The target is a YdhG-like domain-containing protein from Leuconostoc, possibly a single domain of it, and the binder is a nanobody.

Target sequence: MTPARNFEAYFDDHEIPAQHLAQMQLVRQYVHEIYPAITERVAYAMPGFYPVEGKKATETLLFIMAQKNWLGIYAMPTFNATYQEFLAAEGLQTGKGSIQVPYDYPADKLRQLIGKIILENLRHFDFQVPESVLPFA

Starting nanobody: QVQLVESGGGLVRPGGSLRLSCAASGSDFDLLVLGWYRQAPGKQRELVARINFIGKEDYADSVKGRFTISRDNAKNAVYLQMNSLKPEDTAVYYCNAESIFLKESDYWGQGTQVTVSS

The predicted pose of the binder on its target:
Amino acid sequence: MTPARNFEAYFDDHEIPAQHLAQMQLVRQYVHEIYPAITERVAYAMPGFYPVEGKKATETLLFIMAQKNWLGIYAMPTFNATYQEFLAAEGLQTGKGSIQVPYDYPADKLRQLIGKIILENLRHFDFQVPESVLPFA
Amino acid sequence: QVQLVESGGGLVRPGGSLRLSCAASGSDFDLLVLGWYRQAPGKQRELVARINFIGKEDYADSVKGRFTISRDNAKNAVYLQMNSLKPEDTAVYYCNAESIFLKESDYWGQGTQVTVSS
Repeated sequence: MTPARNFEAYFDDHEIPAQHLAQMQLVRQYVHEIYPAITERVAYAMPGFYPVEGKKATETLLFIMAQKNWLGIYAMPTFNATYQEFLAAEGLQTGKGSIQVPYDYPADKLRQLIGKIILENLRHFDFQVPESVLPFA
Repeated sequence: QVQLVESGGGLVRPGGSLRLSCAASGSDFDLLVLGWYRQAPGKQRELVARINFIGKEDYADSVKGRFTISRDNAKNAVYLQMNSLKPEDTAVYYCNAESIFLKESDYWGQGTQVTVSS
């Protein structure tokens, strides 16, 4: 049994303000530009991005979700620990695997954040890193 | 390593209530996706309820409105409140945890018997 079937169903099931939805769609756009082979999958009631179709629901590169006051990004705890100085310099509040992104966070900085997460998680799973991801090293 | 220990099963009459508990140890509980599954004799194990690490709940249609899953991150515990129990709820109930971002990510308790009978 799975919750929402896809990203569109997730967006339909939630009352997401237009500005917040626009930022989520921007993340979606950036992920596809950075890693064109990405697969979209809703797991655990959250939009997720997966490097290879058929991977376990736990083997995601990141999840996103709309929170009332911020865009929630779930990266792995090792990303947050490794990049803690970067995240702090950007003024981003974090949990062990969560990153709170203000809904007015600059788009160019958002793209850089997404690329760094993708790179770190690909390395964590020991996947090959496509050339499109390498600039975020 | 996540270790899961269930409690609270037993025999109850139709219409009664039970509360199942599952204590978790050995992991970052806050990042677990927690669930209850059940398996009746001769049937496949089925999802009953799931709660992810942000508190979003999901229920099987057969239990909606009667069962409630909850988590207490301070106590490293997940609960299943079962109300209005029916004979068809009779099964072994298993606590499950999935640890996000891990290949070896799926953990199960030993199960606890729930029997609903006159």

The site on the target combines strand residues (Met46, Phe63, Met65, Tyr74), loop residues (including Tyr44, Lys56, Thr58, Thr60 and Lys96) and helix residues (Pro77, His124, Phe125). The nanobody met it with all three CDR loops. Numbering is sequential along each chain and follows no antibody scheme.

All structures and binding changes here were computed, and none was measured in the lab. Each mutant was compared with the template, the best design up to that point. Substitutions are always in the binder.

## Mutant 1: Phe101→Ile

Phe101, in CDR3, lay against the target's Thr60, Tyr74, Ala75 and Met76, with backbone hydrogen bonds to Thr58 and His124. Computationally, the binder carrying Phe101→Ile bound less well than the template. It could not be placed reliably, perhaps because a short, branched side chain cannot cover the surface that a flat ring does.

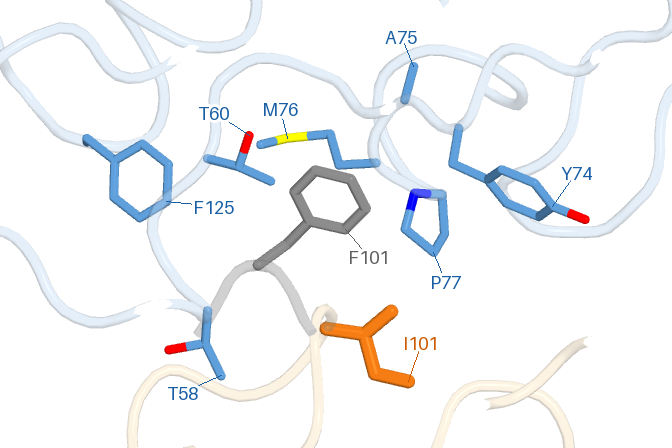
Phe101→Ile laid onto the template's pose near target Thr60, Tyr74 and Met76, with the old side chain gray, the new one orange and target residues blue. Dashes in these pictures mark polar contacts in a single prediction; the text counts only contacts that most of the models share.

## Mutant 2: Ile100→Ala and Ser105→Ile

In CDR3, Ile100 touched the target's Tyr44 and Phe63, and Ser105 hydrogen-bonded to its Thr58. Introduced together, Ile100→Ala and Ser105→Ile were a predicted setback for binding. The pose became uncertain. Lost hydrophobic bulk, the lost hydroxyl or both could be responsible.

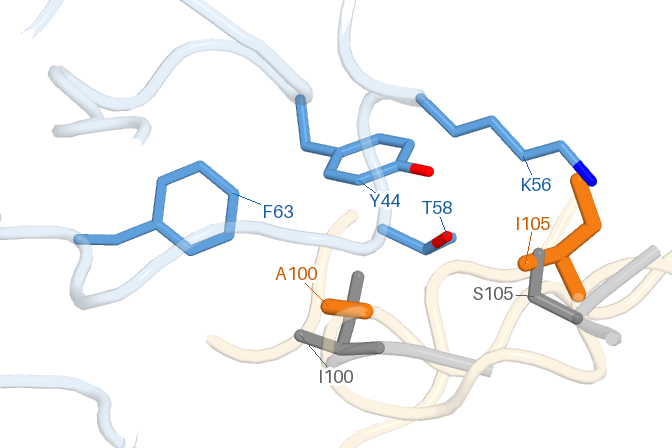
Ile100→Ala and Ser105→Ile with target Tyr44, Lys56, Thr58 and Phe63.

## Mutant 3: Ile100→Leu

Ile100→Leu reshaped the side chain beside target Tyr44 and Phe63 without changing its size. Were the binder to take it on, the expected result would be essentially no change in binding. Leucine kept both contacts and added target Thr58, while binder Leu102 and Lys103 lost backbone hydrogen bonds. Gains and losses may have canceled, and the template stayed.

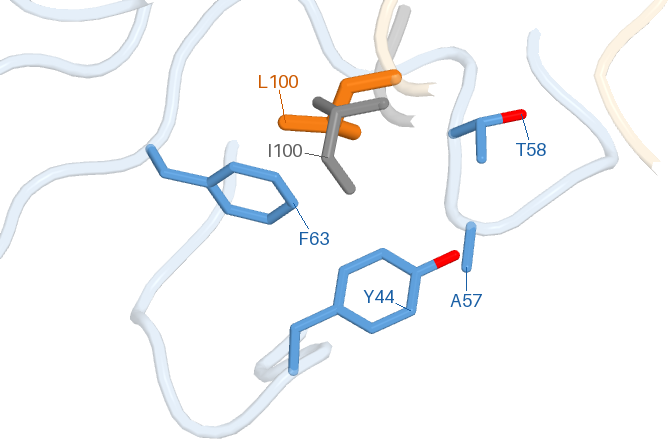
Ile100→Leu with target Tyr44, Thr58 and Phe63.

## Mutant 4: Asp28→Trp and Glu98→Trp

Asp28, in CDR1, formed a salt bridge with target Lys96, and Glu98, in CDR3, hydrogen-bonded to target Tyr44. Should Asp28→Trp and Glu98→Trp be adopted, the prediction was that the target would be held more weakly. No dependable complex emerged. Bulky rings had replaced two carboxylates with polar partners, and either change might have been costly.

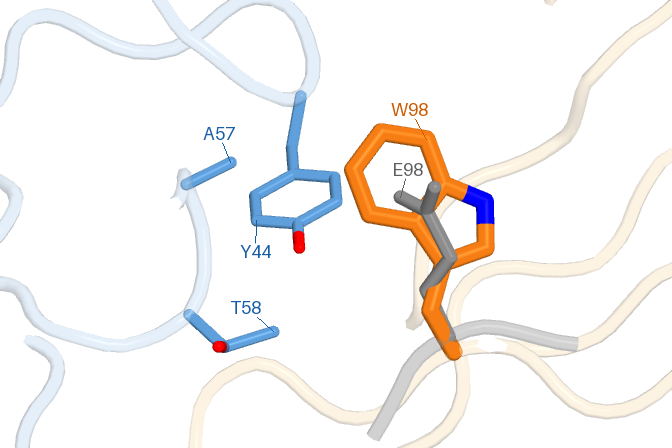
Glu98→Trp with target Tyr44, Ala57 and Thr58.

## Mutant 5: Phe101→Trp

Phe101→Trp enlarged the ring resting on target Thr60, Tyr74, Ala75 and Met76. When it was modeled, the complex was stabilized, and this mutant became the template. Tryptophan kept the old contacts, reached target Pro77 and hydrogen-bonded to the backbone of Thr60. The indole's broader face and NH donor probably explain the gain.

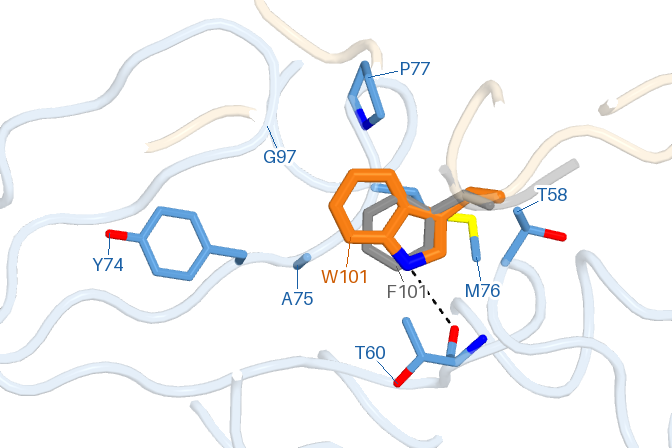
Phe101→Trp with target Thr60, Tyr74, Met76 and Pro77.

## Mutant 6: Asn52→Asp and Tyr59→Glu

In CDR2, Asn52 hydrogen-bonded to the backbone of target Tyr44, while Tyr59 only grazed target Met1. Computationally, the binder carrying Asn52→Asp and Tyr59→Glu bound far less well than the template. Its position was unresolved. Aspartate lacks asparagine's amide donor and may have broken the backbone bond, though the second new charge could also matter.

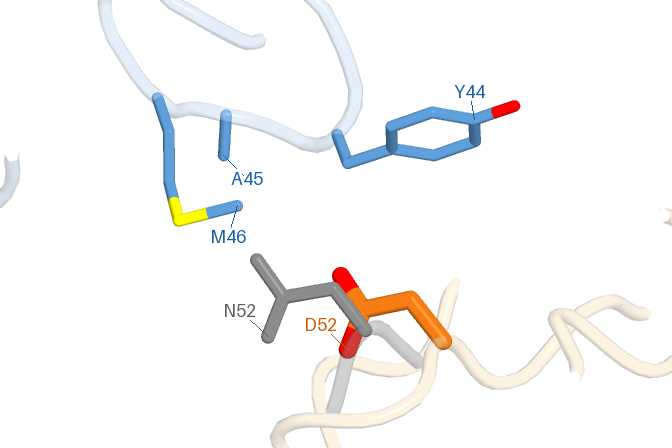
Asn52→Asp with target Tyr44, Ala45 and Met46.

## Mutant 7: Asn52→Asp and Trp101→Tyr

Asn52 bonded to the backbone of target Tyr44, and Trp101 spanned the patch from target Thr60 to Pro77. Introduced together, Asn52→Asp and Trp101→Tyr were a large predicted setback. Again the pose was unreliable. Sharing Asn52→Asp with the previous mutant cast suspicion on that substitution, but tyrosine also gave up the indole.

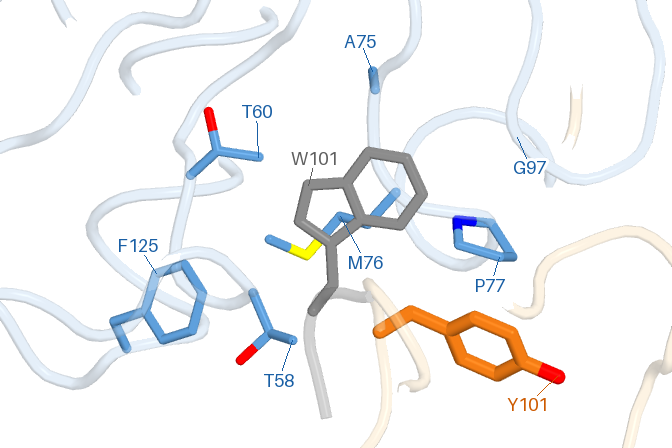
Trp101→Tyr laid onto the template's pose near target Thr60, Met76 and Pro77.

## Mutant 8: Arg50→Phe

Arg50, in CDR2, leaned on target Tyr44 without forming a salt bridge. Were the binder to take on Arg50→Phe, the expected result would be improved binding, so it entered the template. Phenylalanine touched both Tyr44 and Ala45 of the target, and binder Phe53 reached target Phe63. A neutral ring probably suited this surface better than an unpaired charge.

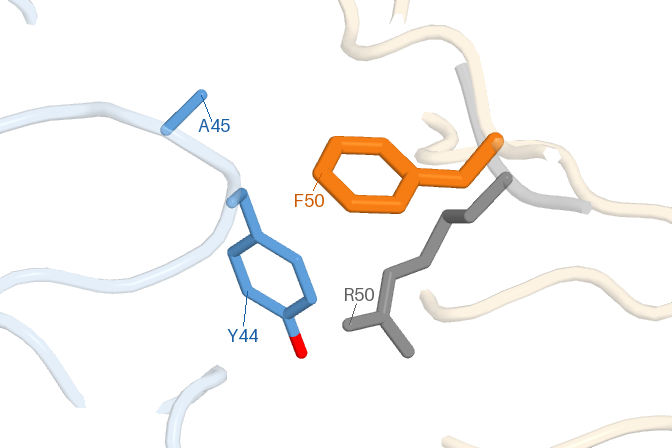
Arg50→Phe with target Tyr44 and Ala45.

## Mutant 9: Ser105→Trp

Ser105 sat against target Thr58 and hydrogen-bonded to it. Should Ser105→Trp be adopted, the model indicated, the target would be held more weakly. Tryptophan lost Thr58 and merely brushed target Lys56, to which binder Lys103 lost its backbone bond. This polar edge apparently offered a large ring little to rest on.

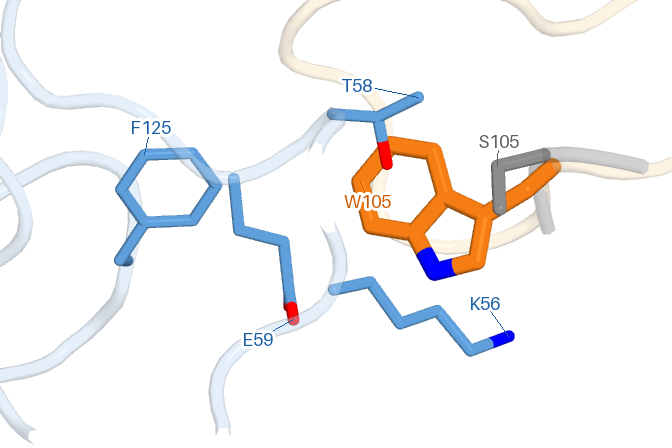
Ser105→Trp with target Lys56, Thr58 and Glu59.

## Mutant 10: Lys56→Ile and Ile100→Leu

The binder's Lys56, in CDR2, had no steady contact, and Ile100 now touched target Tyr44 and Thr58. When Lys56→Ile and Ile100→Leu were modeled, the complex was stabilized, and both were carried forward. Ile56 met target Met65, while Leu100 retained only Tyr44. Since Ile100→Leu alone had been neutral, the new hydrophobic contact at position 56 was the likelier cause, although that comparison used an earlier template.

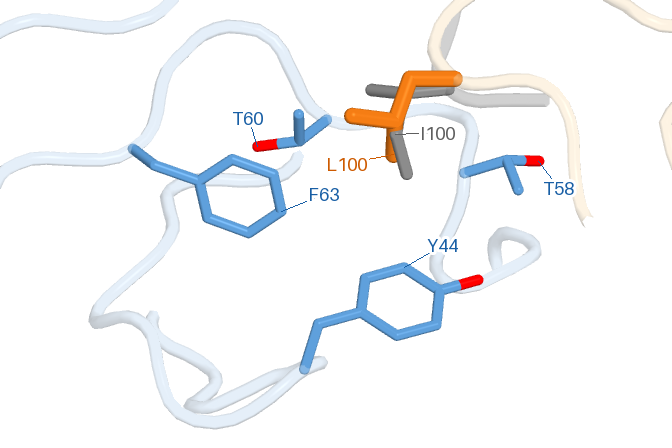
Ile100→Leu with target Tyr44, Thr58, Thr60 and Phe63.

## Mutant 11: Val33→Met and Glu98→Gly

Val33, in CDR1, and Glu98 both touched target Tyr44, the glutamate also hydrogen-bonding to it. Computationally, the binder carrying Val33→Met and Glu98→Gly compared unfavorably with the template. Methionine kept its contact, but glycine lost the hydrogen bond and may have loosened CDR3. New CDR2 contacts evidently did not compensate, though neither substitution was tested alone.

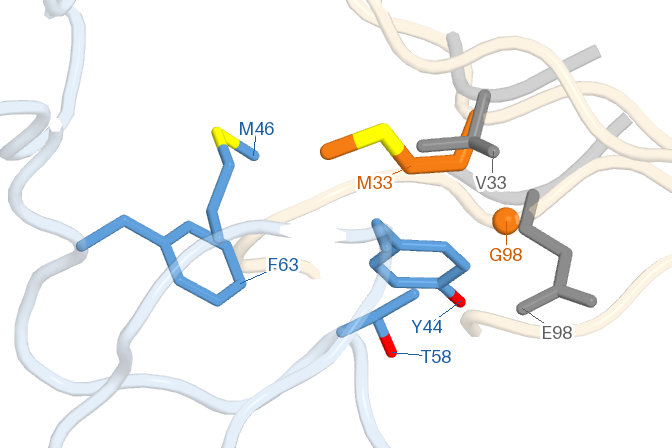
Val33→Met and Glu98→Gly with target Tyr44, Met46, Thr58 and Phe63.

## Mutant 12: Leu31→Val

Leu31, in CDR1, rested against target Pro77 and Lys96. Introduced into this binder, Leu31→Val was a predicted setback. Valine hardly reached either residue, suggesting that leucine's extra length mattered.

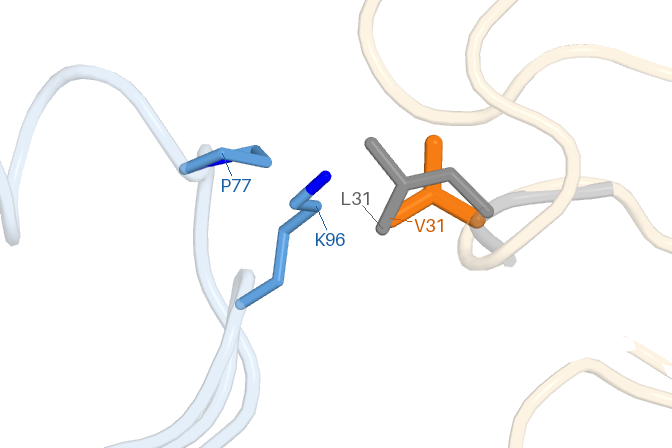
Leu31→Val with target Pro77 and Lys96.

## Mutant 13: Asn52→Tyr

Asn52 now touched target Met46 as well as bonding to the Tyr44 backbone. Were the binder to take on Asn52→Tyr, the expected result would be a large loss of binding. The model found no trustworthy arrangement. Together with the aspartate mutants, this suggested that the position needs a small, neutral amide.

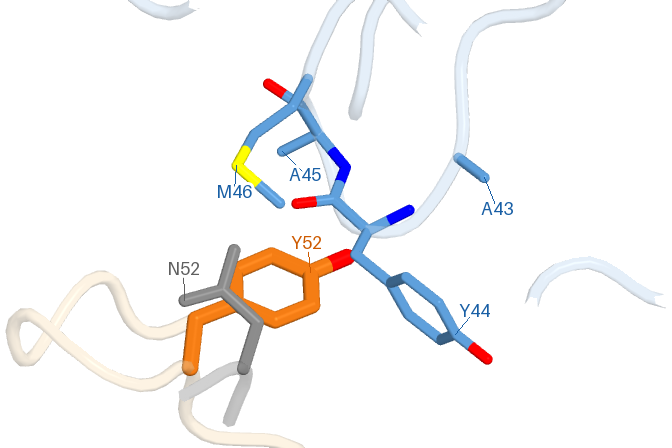
Asn52→Tyr with target Tyr44, Ala45 and Met46.

## Mutant 14: Ile54→Pro and Trp101→Phe

Ile54, in CDR2, touched target Met46 and Tyr74, while Trp101's contacts now extended to target Phe125. Should Ile54→Pro and Trp101→Phe be adopted, the target was predicted to be held much more weakly. Phenylalanine lost Tyr74, Pro77, Phe125 and the hydrogen bond to Thr60, consistent with tryptophan's earlier advantage. Proline kept isoleucine's contacts but may have strained the loop, as neighboring Phe53 lost target Met46.

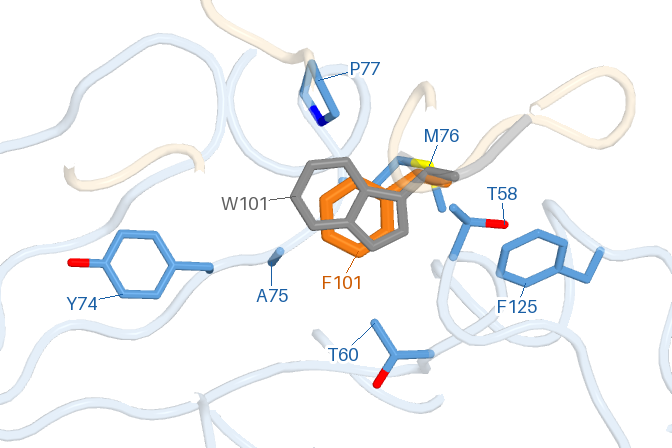
Trp101→Phe with target Thr60, Tyr74, Pro77 and Phe125.

## Mutant 15: Leu31→Asn and Lys103→Arg

Leu31 contacted target Pro77 and Lys96, and Lys103, in CDR3, made a backbone hydrogen bond to target Lys56. When Leu31→Asn and Lys103→Arg were modeled, the complex was destabilized. Arginine gained a salt bridge with target Asp126 and a bond to the Phe125 backbone, but asparagine, like valine, only skimmed leucine's partners. That loss may have outweighed the gains, leaving arginine's own value unknown.

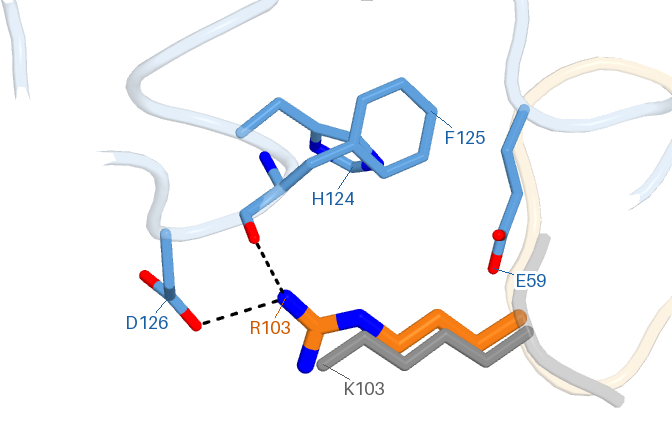
Lys103→Arg with target Glu59, Phe125 and Asp126.

## Mutant 16: Glu98→Asp and Ser105→Glu

Glu98 hydrogen-bonded to target Tyr44, and Ser105 now simply touched target Thr58. Computationally, the binder carrying Glu98→Asp and Ser105→Glu compared favorably with the template, and both were kept. Aspartate preserved the hydrogen bond and added contact with Thr58, while glutamate formed a salt bridge with target Lys56. Elsewhere, binder Asp58 paired with target Arg5. Better charge matching plausibly helped, but neither substitution could be credited separately.

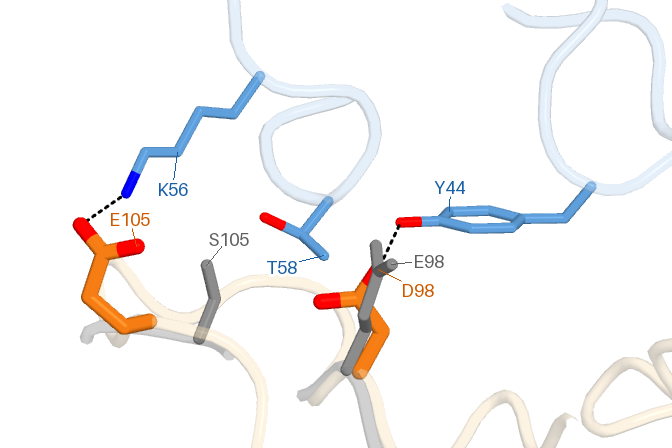
Glu98→Asp and Ser105→Glu with target Tyr44, Lys56 and Thr58.

## The final design and the target's preferences

Mutant 16 was the best design overall, carrying Arg50→Phe, Lys56→Ile, Glu98→Asp, Ile100→Leu, Phe101→Trp and Ser105→Glu. It was predicted to bind far better than the starting nanobody, with a confidently modeled interface.

Final nanobody: QVQLVESGGGLVRPGGSLRLSCAASGSDFDLLVLGWYRQAPGKQRELVAFINFIGIEDYADSVKGRFTISRDNAKNAVYLQMNSLKPEDTAVYYCNADSLWLKEEDYWGQGTQVTVSS

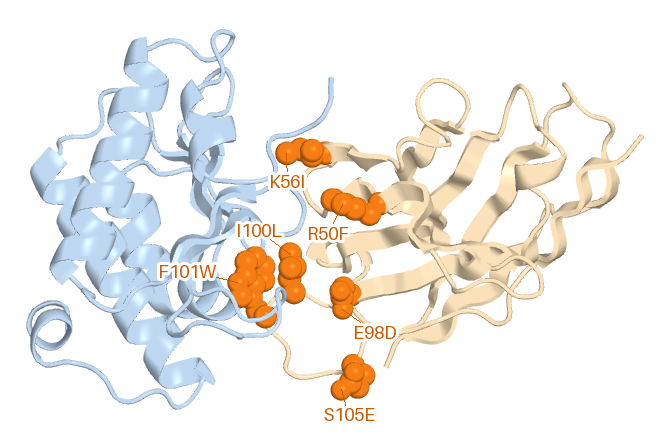
The final complex, with the target pale blue, the binder pale orange and side chains that differ from the start as orange spheres.

The predictions favored tryptophan at binder position 101, covering target Thr60 and Tyr74 through Pro77 while its backbone bonded to Thr58. Around target Tyr44, they favored phenylalanine at binder position 50, asparagine at 52, an acid at 98 and leucine or isoleucine at 100. Binder Phe53 and Ile54 covered target Met46 and Tyr74, although neither was varied alone.

At the edges, the models preferred leucine at binder position 31, long enough to reach target Pro77 and Lys96. With less certainty, they favored a hydrophobe at 56 near target Met65 and acids at 28 and 105 facing target Lys96 and Lys56. The changes they disfavored most clearly were replacing Asn52, shrinking the side chain at 31 or 101, and putting a bulky ring at 105.